Reshaping a nanobody against an Arcanobacterium DUF7455 domain

The starting design was a nanobody that sat against loops, strands and a helical surface of its target, a DUF7455 domain-containing protein from Arcanobacterium. None of these binders was made or assayed; all structures and binding effects are computed.

Target sequence: MNEKHEEFLESSNQDTYKLTTLDRCDACGAQAYVRAQMPFGVLLFCAHHAKKYQEKISQLATSVLDETYRIQA

Starting nanobody, numbered sequentially along the chain: QVQLVESGGGLVQAGGSLRLSCAASGFTVSRNTMRWYRQAPGKEREWVAAISDDDGTTYYADSVKGRFTISRDNAKNTVYLQMNSLKPEDTAVYYCNVLRLKGDEDAGTYWGQGTQVTVSA

Structure prediction before any mutation:
């Protein structure tokens, strides 16, 4: 996936996003918009489950990539 | 100590049915996200189904929707995967998994050892 795939890469958002449609929520299988590095491994969350677990993610994650702004922008 | 023990795998003809069980200890299944995964030879492990850690909402991969059903029996602390209309491409080792993200206890993910399902043409 790179510049040669311009036909479905019409948005500047695609060039700046790290999470794709291949990244699935670990709780429900929907598209993930949050990636949390936990002590026990990486977890991916859709917006709903990222909100549901936000306190636990905040307490435990050593890093969080949050791209949920993509949903409401 | 968290433990997950899968059972119920075996050999079945295409079009047949099989029910897998996952007996859990060290945690309560109804308060944790329970998941089924599978891994076919030479392929990456793939997510199959999940049941929510609160209201029991169920989720399925597109490849199994309408054919597989995840459920739980809280009195037995056991999760099931009912597999109907089985196809040769469903052949895999099936793994039970828990995702613990609620409560005060240690968060984490834990795997069973798996149970083999083989679907013959």
């Amino acid at each position: 996936m790179n510049e040669k795939h311009e036909e479905f890469l019409e948005s500047s958002n695609q060039d700046t996003y790290k999470l794709t449609t291949l990244d699935r929520c670990d709780a429900c299988g929907a598209q993930a918009y949050v990636r949390a590095q936990m002590p026990f491994g990486v977890l991916l969350f859709c917006a709903h489950h990222a909100k549901k677990y936000q306190e636990k993610i905040s307490q435990l994650a050593t890093s969080v990539l949050d791209e949920t702004y993509r949903i409401q922008a | 100590q968290v433990q997950l023990v899968e059972s119920g795998g075996g050999l079945v003809q295409a079009g047949g049915s099989l029910r897998l069980s996952c007996a859990a200890s060290g945690f309560t299944v109804s308060r944790n996200t329970m998941r089924w995964y599978r891994q076919a030879p030479g392929k990456e492990r793939e997510w199959v189904a999940a049941i929510s850690d609160d209201d029991g909402t169920t989720y399925y991969a597109d490849s199994v929707k309408g054919r597989f059903t995840i459920s739980r029996d809280n009195a037995k602390n056991t999760v099931y995967l009912q597999m109907n209309s089985l196809k040769p491409e469903d052949t895999a080792v099936y793994y039970c998994n828990v995702l613990r993200l609620k409560g005060d206890e240690d968060a984490g993910t834990y795997w069973g050892q798996g149970t083999q399902v083989t679907v013959s043409a």

The binder's Arg35 formed a salt bridge and a backbone hydrogen bond with target Asp26, while its Trp47 and Tyr59 rested on nearby target Cys28. In CDR2, Asp53 and Asp54 paired with target Lys52. In CDR3, Leu99 and Leu101 met target Leu43, and Ala107 and Thr109 lay against target Phe40. Each round applied binder mutations to the running best, initially this design.

Following R35M and Y59W in round 1, the binder was predicted to bind far less tightly. Methionine removed the charge facing target Asp26, and tryptophan enlarged the CDR2 ring on target Cys28. No reliable binding pose emerged, so the new contacts could not be read.

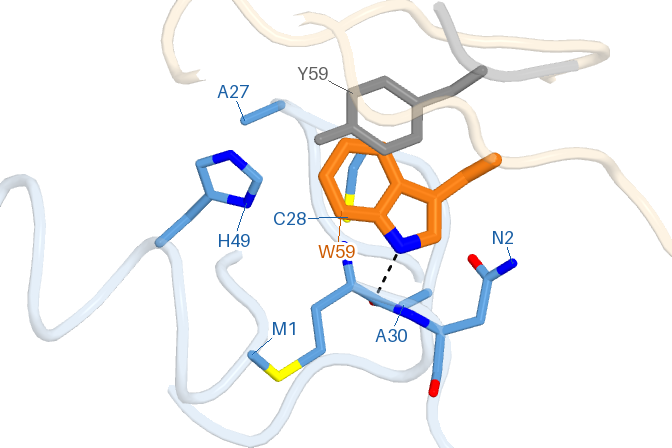
Y59W near target Ala27, Cys28 and His49, with the old side chain gray, the new one orange and target residues blue. Here and below, any dashes link polar atoms that lie close in one sampled model; some don't hold up in repeat predictions, and the text doesn't count them.

With D54Y and T109V in place in round 2, predicted binding fell sharply. Tyrosine could not keep Asp54's salt bridge to target Lys52, and valine swapped a hydroxyl for a methyl beside target Phe40. Either might have contributed, but the complex was too uncertain to tell.

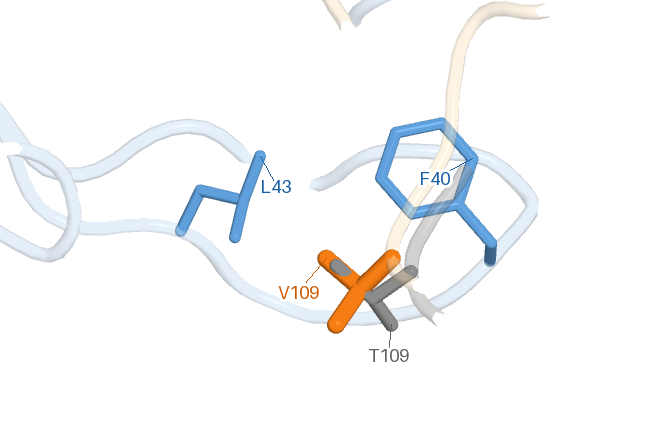
T109V beside target Phe40 and Leu43.

After D54E and L99I in round 3, the binder likely bound much more loosely. Glutamate kept the charge facing target Lys52 but lengthened its reach, and isoleucine moved the branch of a side chain touching target Asp26 and Leu43. Even these conservative changes left no dependable pose, suggesting that geometry mattered at one or both sites.

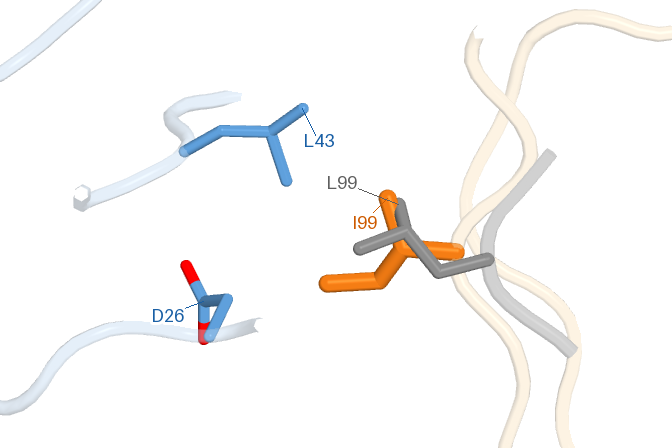
L99I beside target Asp26 and Leu43.

When R35Y and S52W were introduced in round 4, the target was predicted to find the binder a far looser partner. Aromatic rings replaced both the arginine at target Asp26 and a small CDR2 serine that grazed target Lys52. Crowding was a possible cause, though no trustworthy pose confirmed it.

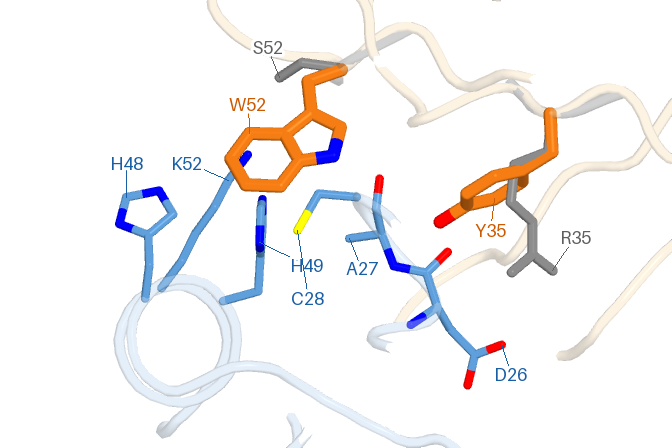
S52W and R35Y, laid onto the earlier pose, near target Asp26, His49 and Lys52.

With L101Y and G108I in round 5, the modelled binder held the target much less firmly. Leu101 had nestled among target Leu43, Phe45 and Tyr53, a largely hydrophobic patch that may not suit a longer, hydroxyl-tipped ring. Isoleucine also stiffened CDR3 where Gly108 had brushed target Phe40. The variant's placement was unresolved.

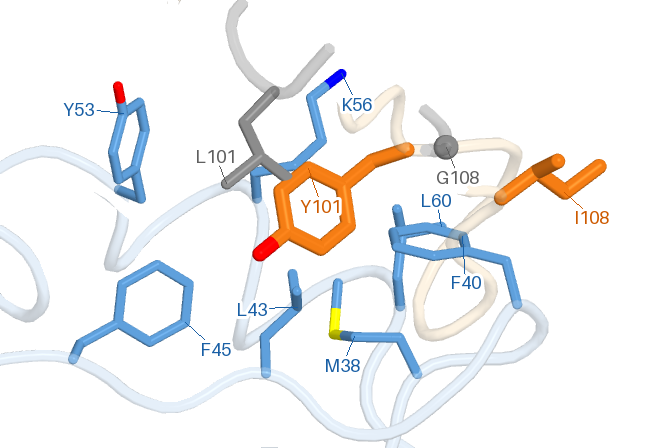
L101Y and G108I, laid onto the earlier pose, near target Phe40, Leu43, Phe45 and Tyr53.

Following A50P and E105P in round 6, predicted affinity dropped steeply, and no clear pose remained. Ala50 had only skimmed target Ala27, and Glu105 target Lys56, so lost contacts explained little. Proline restricts the backbone and lacks an amide hydrogen, which may have distorted CDR2 or CDR3.

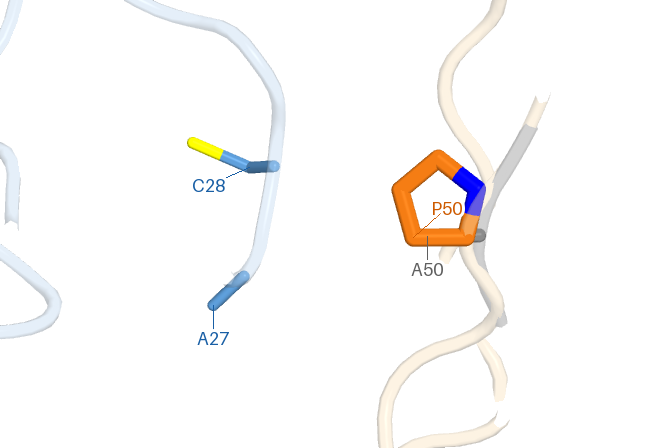
A50P, laid onto the earlier pose, beside target Ala27 and Cys28.

With R35S and L101V in place in round 7, computed binding fell a long way. Serine could not reproduce arginine's pairing with target Asp26, and valine offered less reach toward target Leu43, Phe45 and Tyr53. Shortening both may have left gaps, although the complex could not be modelled reliably.

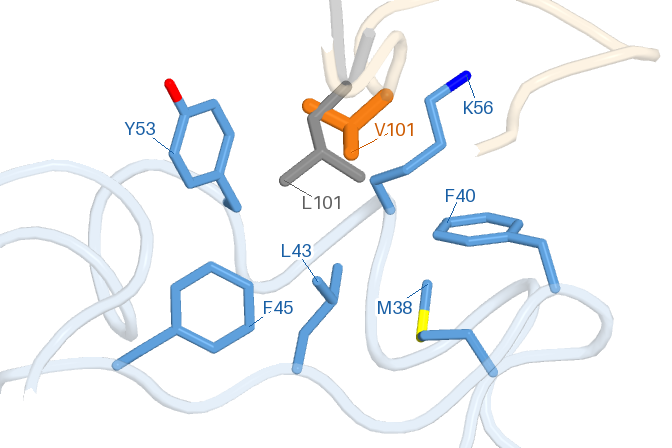
L101V, laid onto the earlier pose, facing target Leu43, Phe45 and Tyr53.

After S52D and L101F in round 8, the binder was expected to bind far more loosely. Aspartate added a charge near target Lys52, while phenylalanine kept position 101 hydrophobic but made it larger and flatter. No credible pose formed, perhaps because the target's patch needed leucine's shape as well as its oiliness.

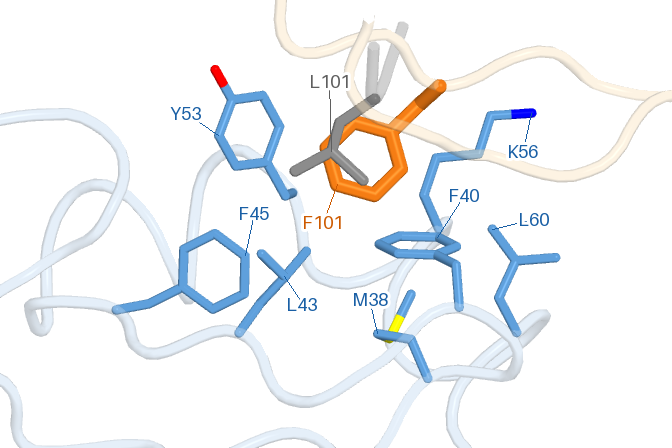
L101F among target Leu43, Phe45 and Tyr53.

Once L101H and G108Y were engineered in for round 9, the binder became a much looser predicted partner. Histidine brought a polar ring to the target's hydrophobic patch, and tyrosine replaced the flexible glycine near target Phe40. With the pose uncertain, their effects could not be separated.

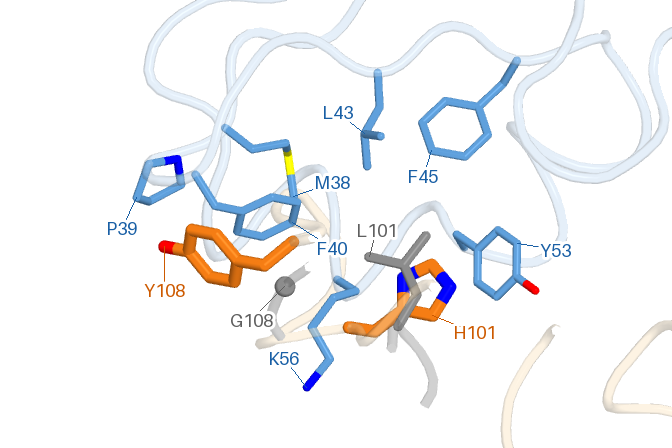
L101H and G108Y, laid onto the earlier pose, near target Phe40, Leu43, Phe45 and Tyr53.

With G108D and T109N in round 10, the binder was predicted to hold the target far less firmly. Both original residues had bordered target Phe40, whose nonpolar ring offers little to a carboxylate or an amide. That mismatch, or the loss of glycine's flexibility, might explain why no convincing pose appeared.

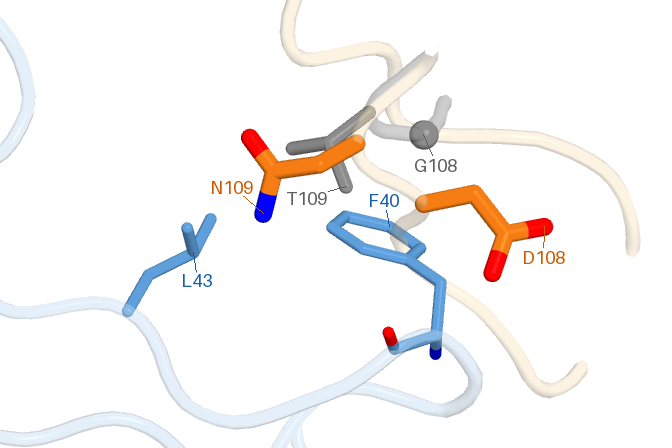
T109N and G108D, laid onto the earlier pose, near target Phe40 and Leu43.

Following R35H and L101V in round 11, the modelled binder bound much less tightly and had no well-defined placement. Histidine offered target Asp26 a shorter, mostly neutral partner, and valine again shortened the residue facing target Leu43, Phe45 and Tyr53. Valine was common to rounds 7 and 11, but position 35 changed in both too.

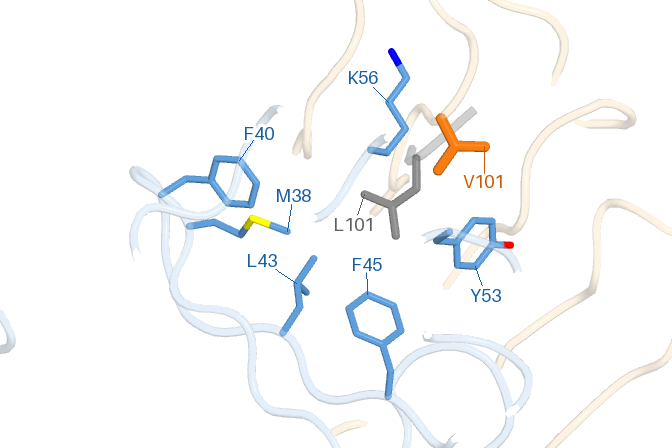
L101V near target Leu43, Phe45 and Tyr53.

With Y59R and L101I in place in round 12, predicted binding declined heavily. Arginine replaced the ring on target Cys28 with a flexible, charged chain, and isoleucine kept leucine's volume but changed its branching. No reliable pose survived, consistent with a need for exact fit at either site.

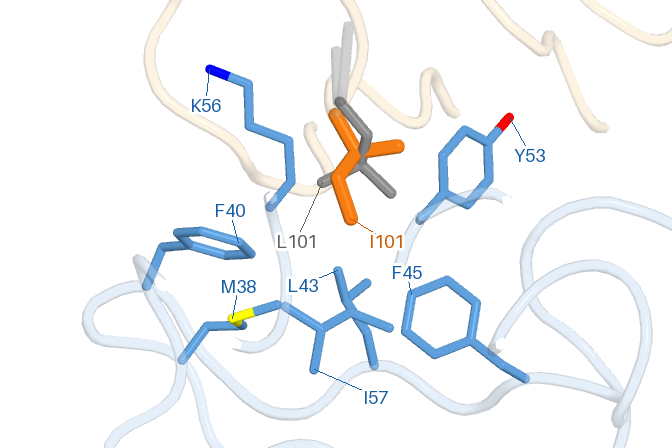
L101I near target Leu43, Phe45 and Tyr53.

After L99H and A107V in round 13, the binder likely bound far more loosely. Histidine put a polar ring where leucine had touched target Asp26 and Leu43, and valine enlarged the alanine against target Phe40. Disturbed packing on Leu43 was one possibility, but the pose was too doubtful to check.

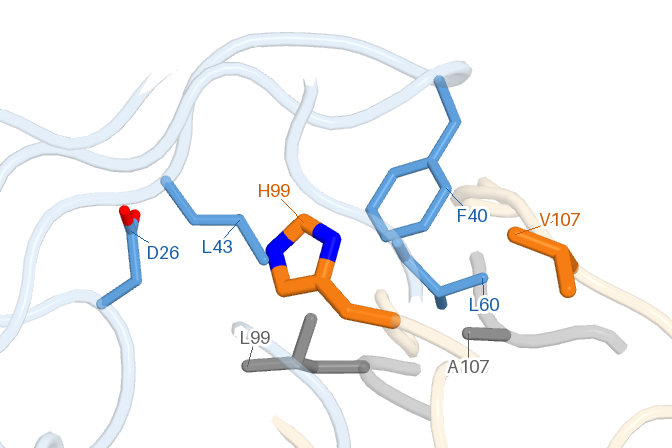
L99H and A107V, laid onto the earlier pose, near target Asp26, Phe40, Leu43 and Leu60.

When S52R and Y59W were introduced in round 14, the target was expected to find the binder a much looser partner. Arginine placed positive charge near target Lys52, inviting repulsion, and tryptophan again added bulk at target Cys28. Both explanations remained guesses without a settled pose.

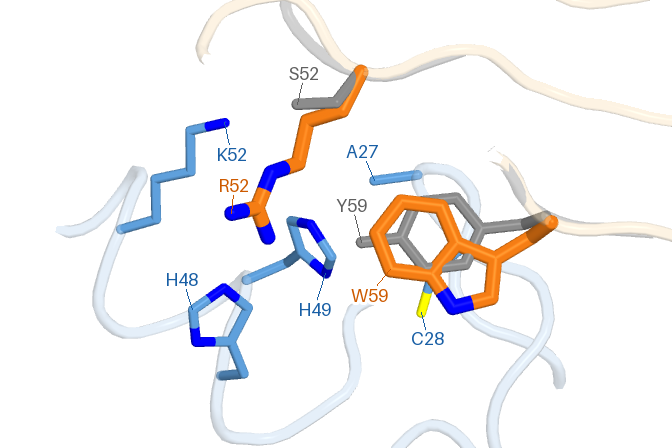
Y59W and S52R, laid onto the earlier pose, near target Cys28, His49 and Lys52.

With S52D and T109S in round 15, the modelled binder held the target more firmly and became the running best. Ser109 still lay against target Phe40 despite losing a methyl, while the binder's Asp52 made no lasting target contact. These contacts did not explain the gain, though longer-range attraction to target Lys52 was conceivable. Since S52D was tolerated here, L101F became the likelier cause of the loss in round 8.

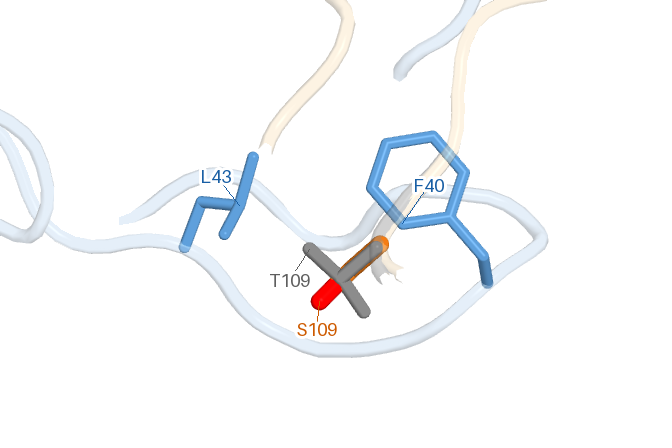
T109S beside target Phe40 and Leu43.

Following R35I and A107V in round 16, added to S52D and T109S, the binder was predicted to bind far more tightly, and both mutations were kept. Ile35 gave up arginine's salt bridge and hydrogen bond and only grazed target Asp26, and Leu99 lost its contact with that residue. In exchange, framework Trp47 now lay against Asp26 and hydrogen-bonded to its backbone. Val107 rested on target Lys56, whose long carbon chain suits a nonpolar neighbor, instead of Phe40, and the binder's Asp104 gained a salt bridge to that lysine.

The interface appeared to have resettled, and neither mutation could be credited alone. The result showed that Arg35's salt bridge was dispensable in this setting and cast suspicion on L99H in round 13, although the background had also changed.

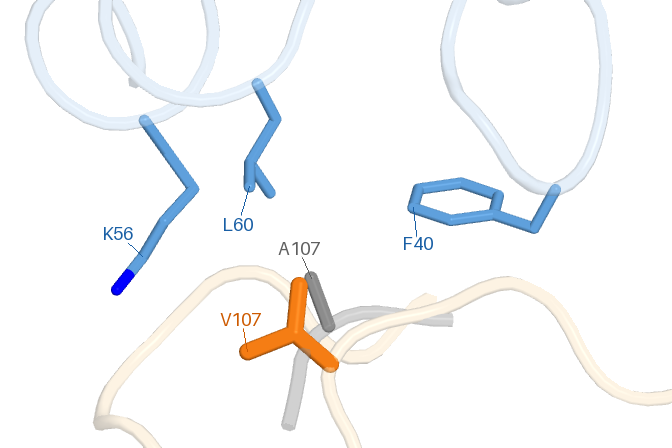
A107V near target Phe40, Lys56 and Leu60.

The best design overall carried R35I, S52D, A107V and T109S. Its interface was modelled with confidence, and its predicted binding was far better than the start's.

Final sequence: QVQLVESGGGLVQAGGSLRLSCAASGFTVSRNTMIWYRQAPGKEREWVAAIDDDDGTTYYADSVKGRFTISRDNAKNTVYLQMNSLKPEDTAVYYCNVLRLKGDEDVGSYWGQGTQVTVSA

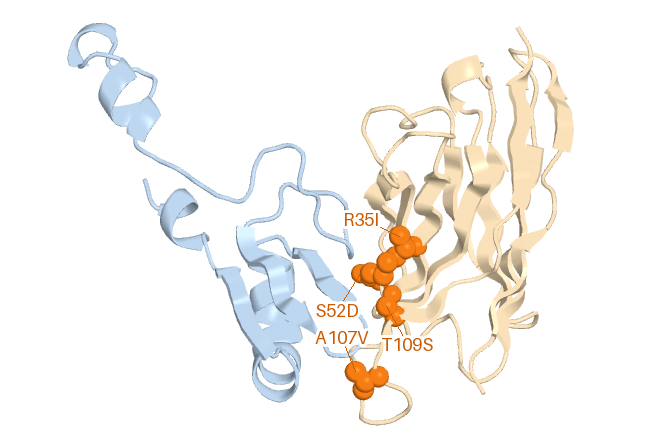
The final complex, with the target pale blue, the binder pale orange and the side chains that differ from the start as orange spheres.

For this target, the predictions favored leucines at binder positions 99 and 101, both on target Leu43, with Leu101 also reaching Phe45 and Tyr53. They favored acidic partners for the target's lysines: Asp53 and Asp54 at Lys52, and Asp104 at Lys56, supported by Val107 and the Gly103 backbone. Target Asp26 was served by hydrogen bonds from binder Tyr37 and Trp47, target Cys28 by the rings of Trp47 and Tyr59, and target Phe40 by a small Ser109. Isoleucine at binder position 35 and aspartate at 52 belonged to the favored combination despite little direct contact.

The predictions argued against replacing binder Leu99, Leu101, Asp54, Tyr59 or Gly108, even conservatively, and against bulky residues at 52 or the prolines at 50 and 105. Because every mutation came paired with another, these cautions apply most firmly to the combinations tried.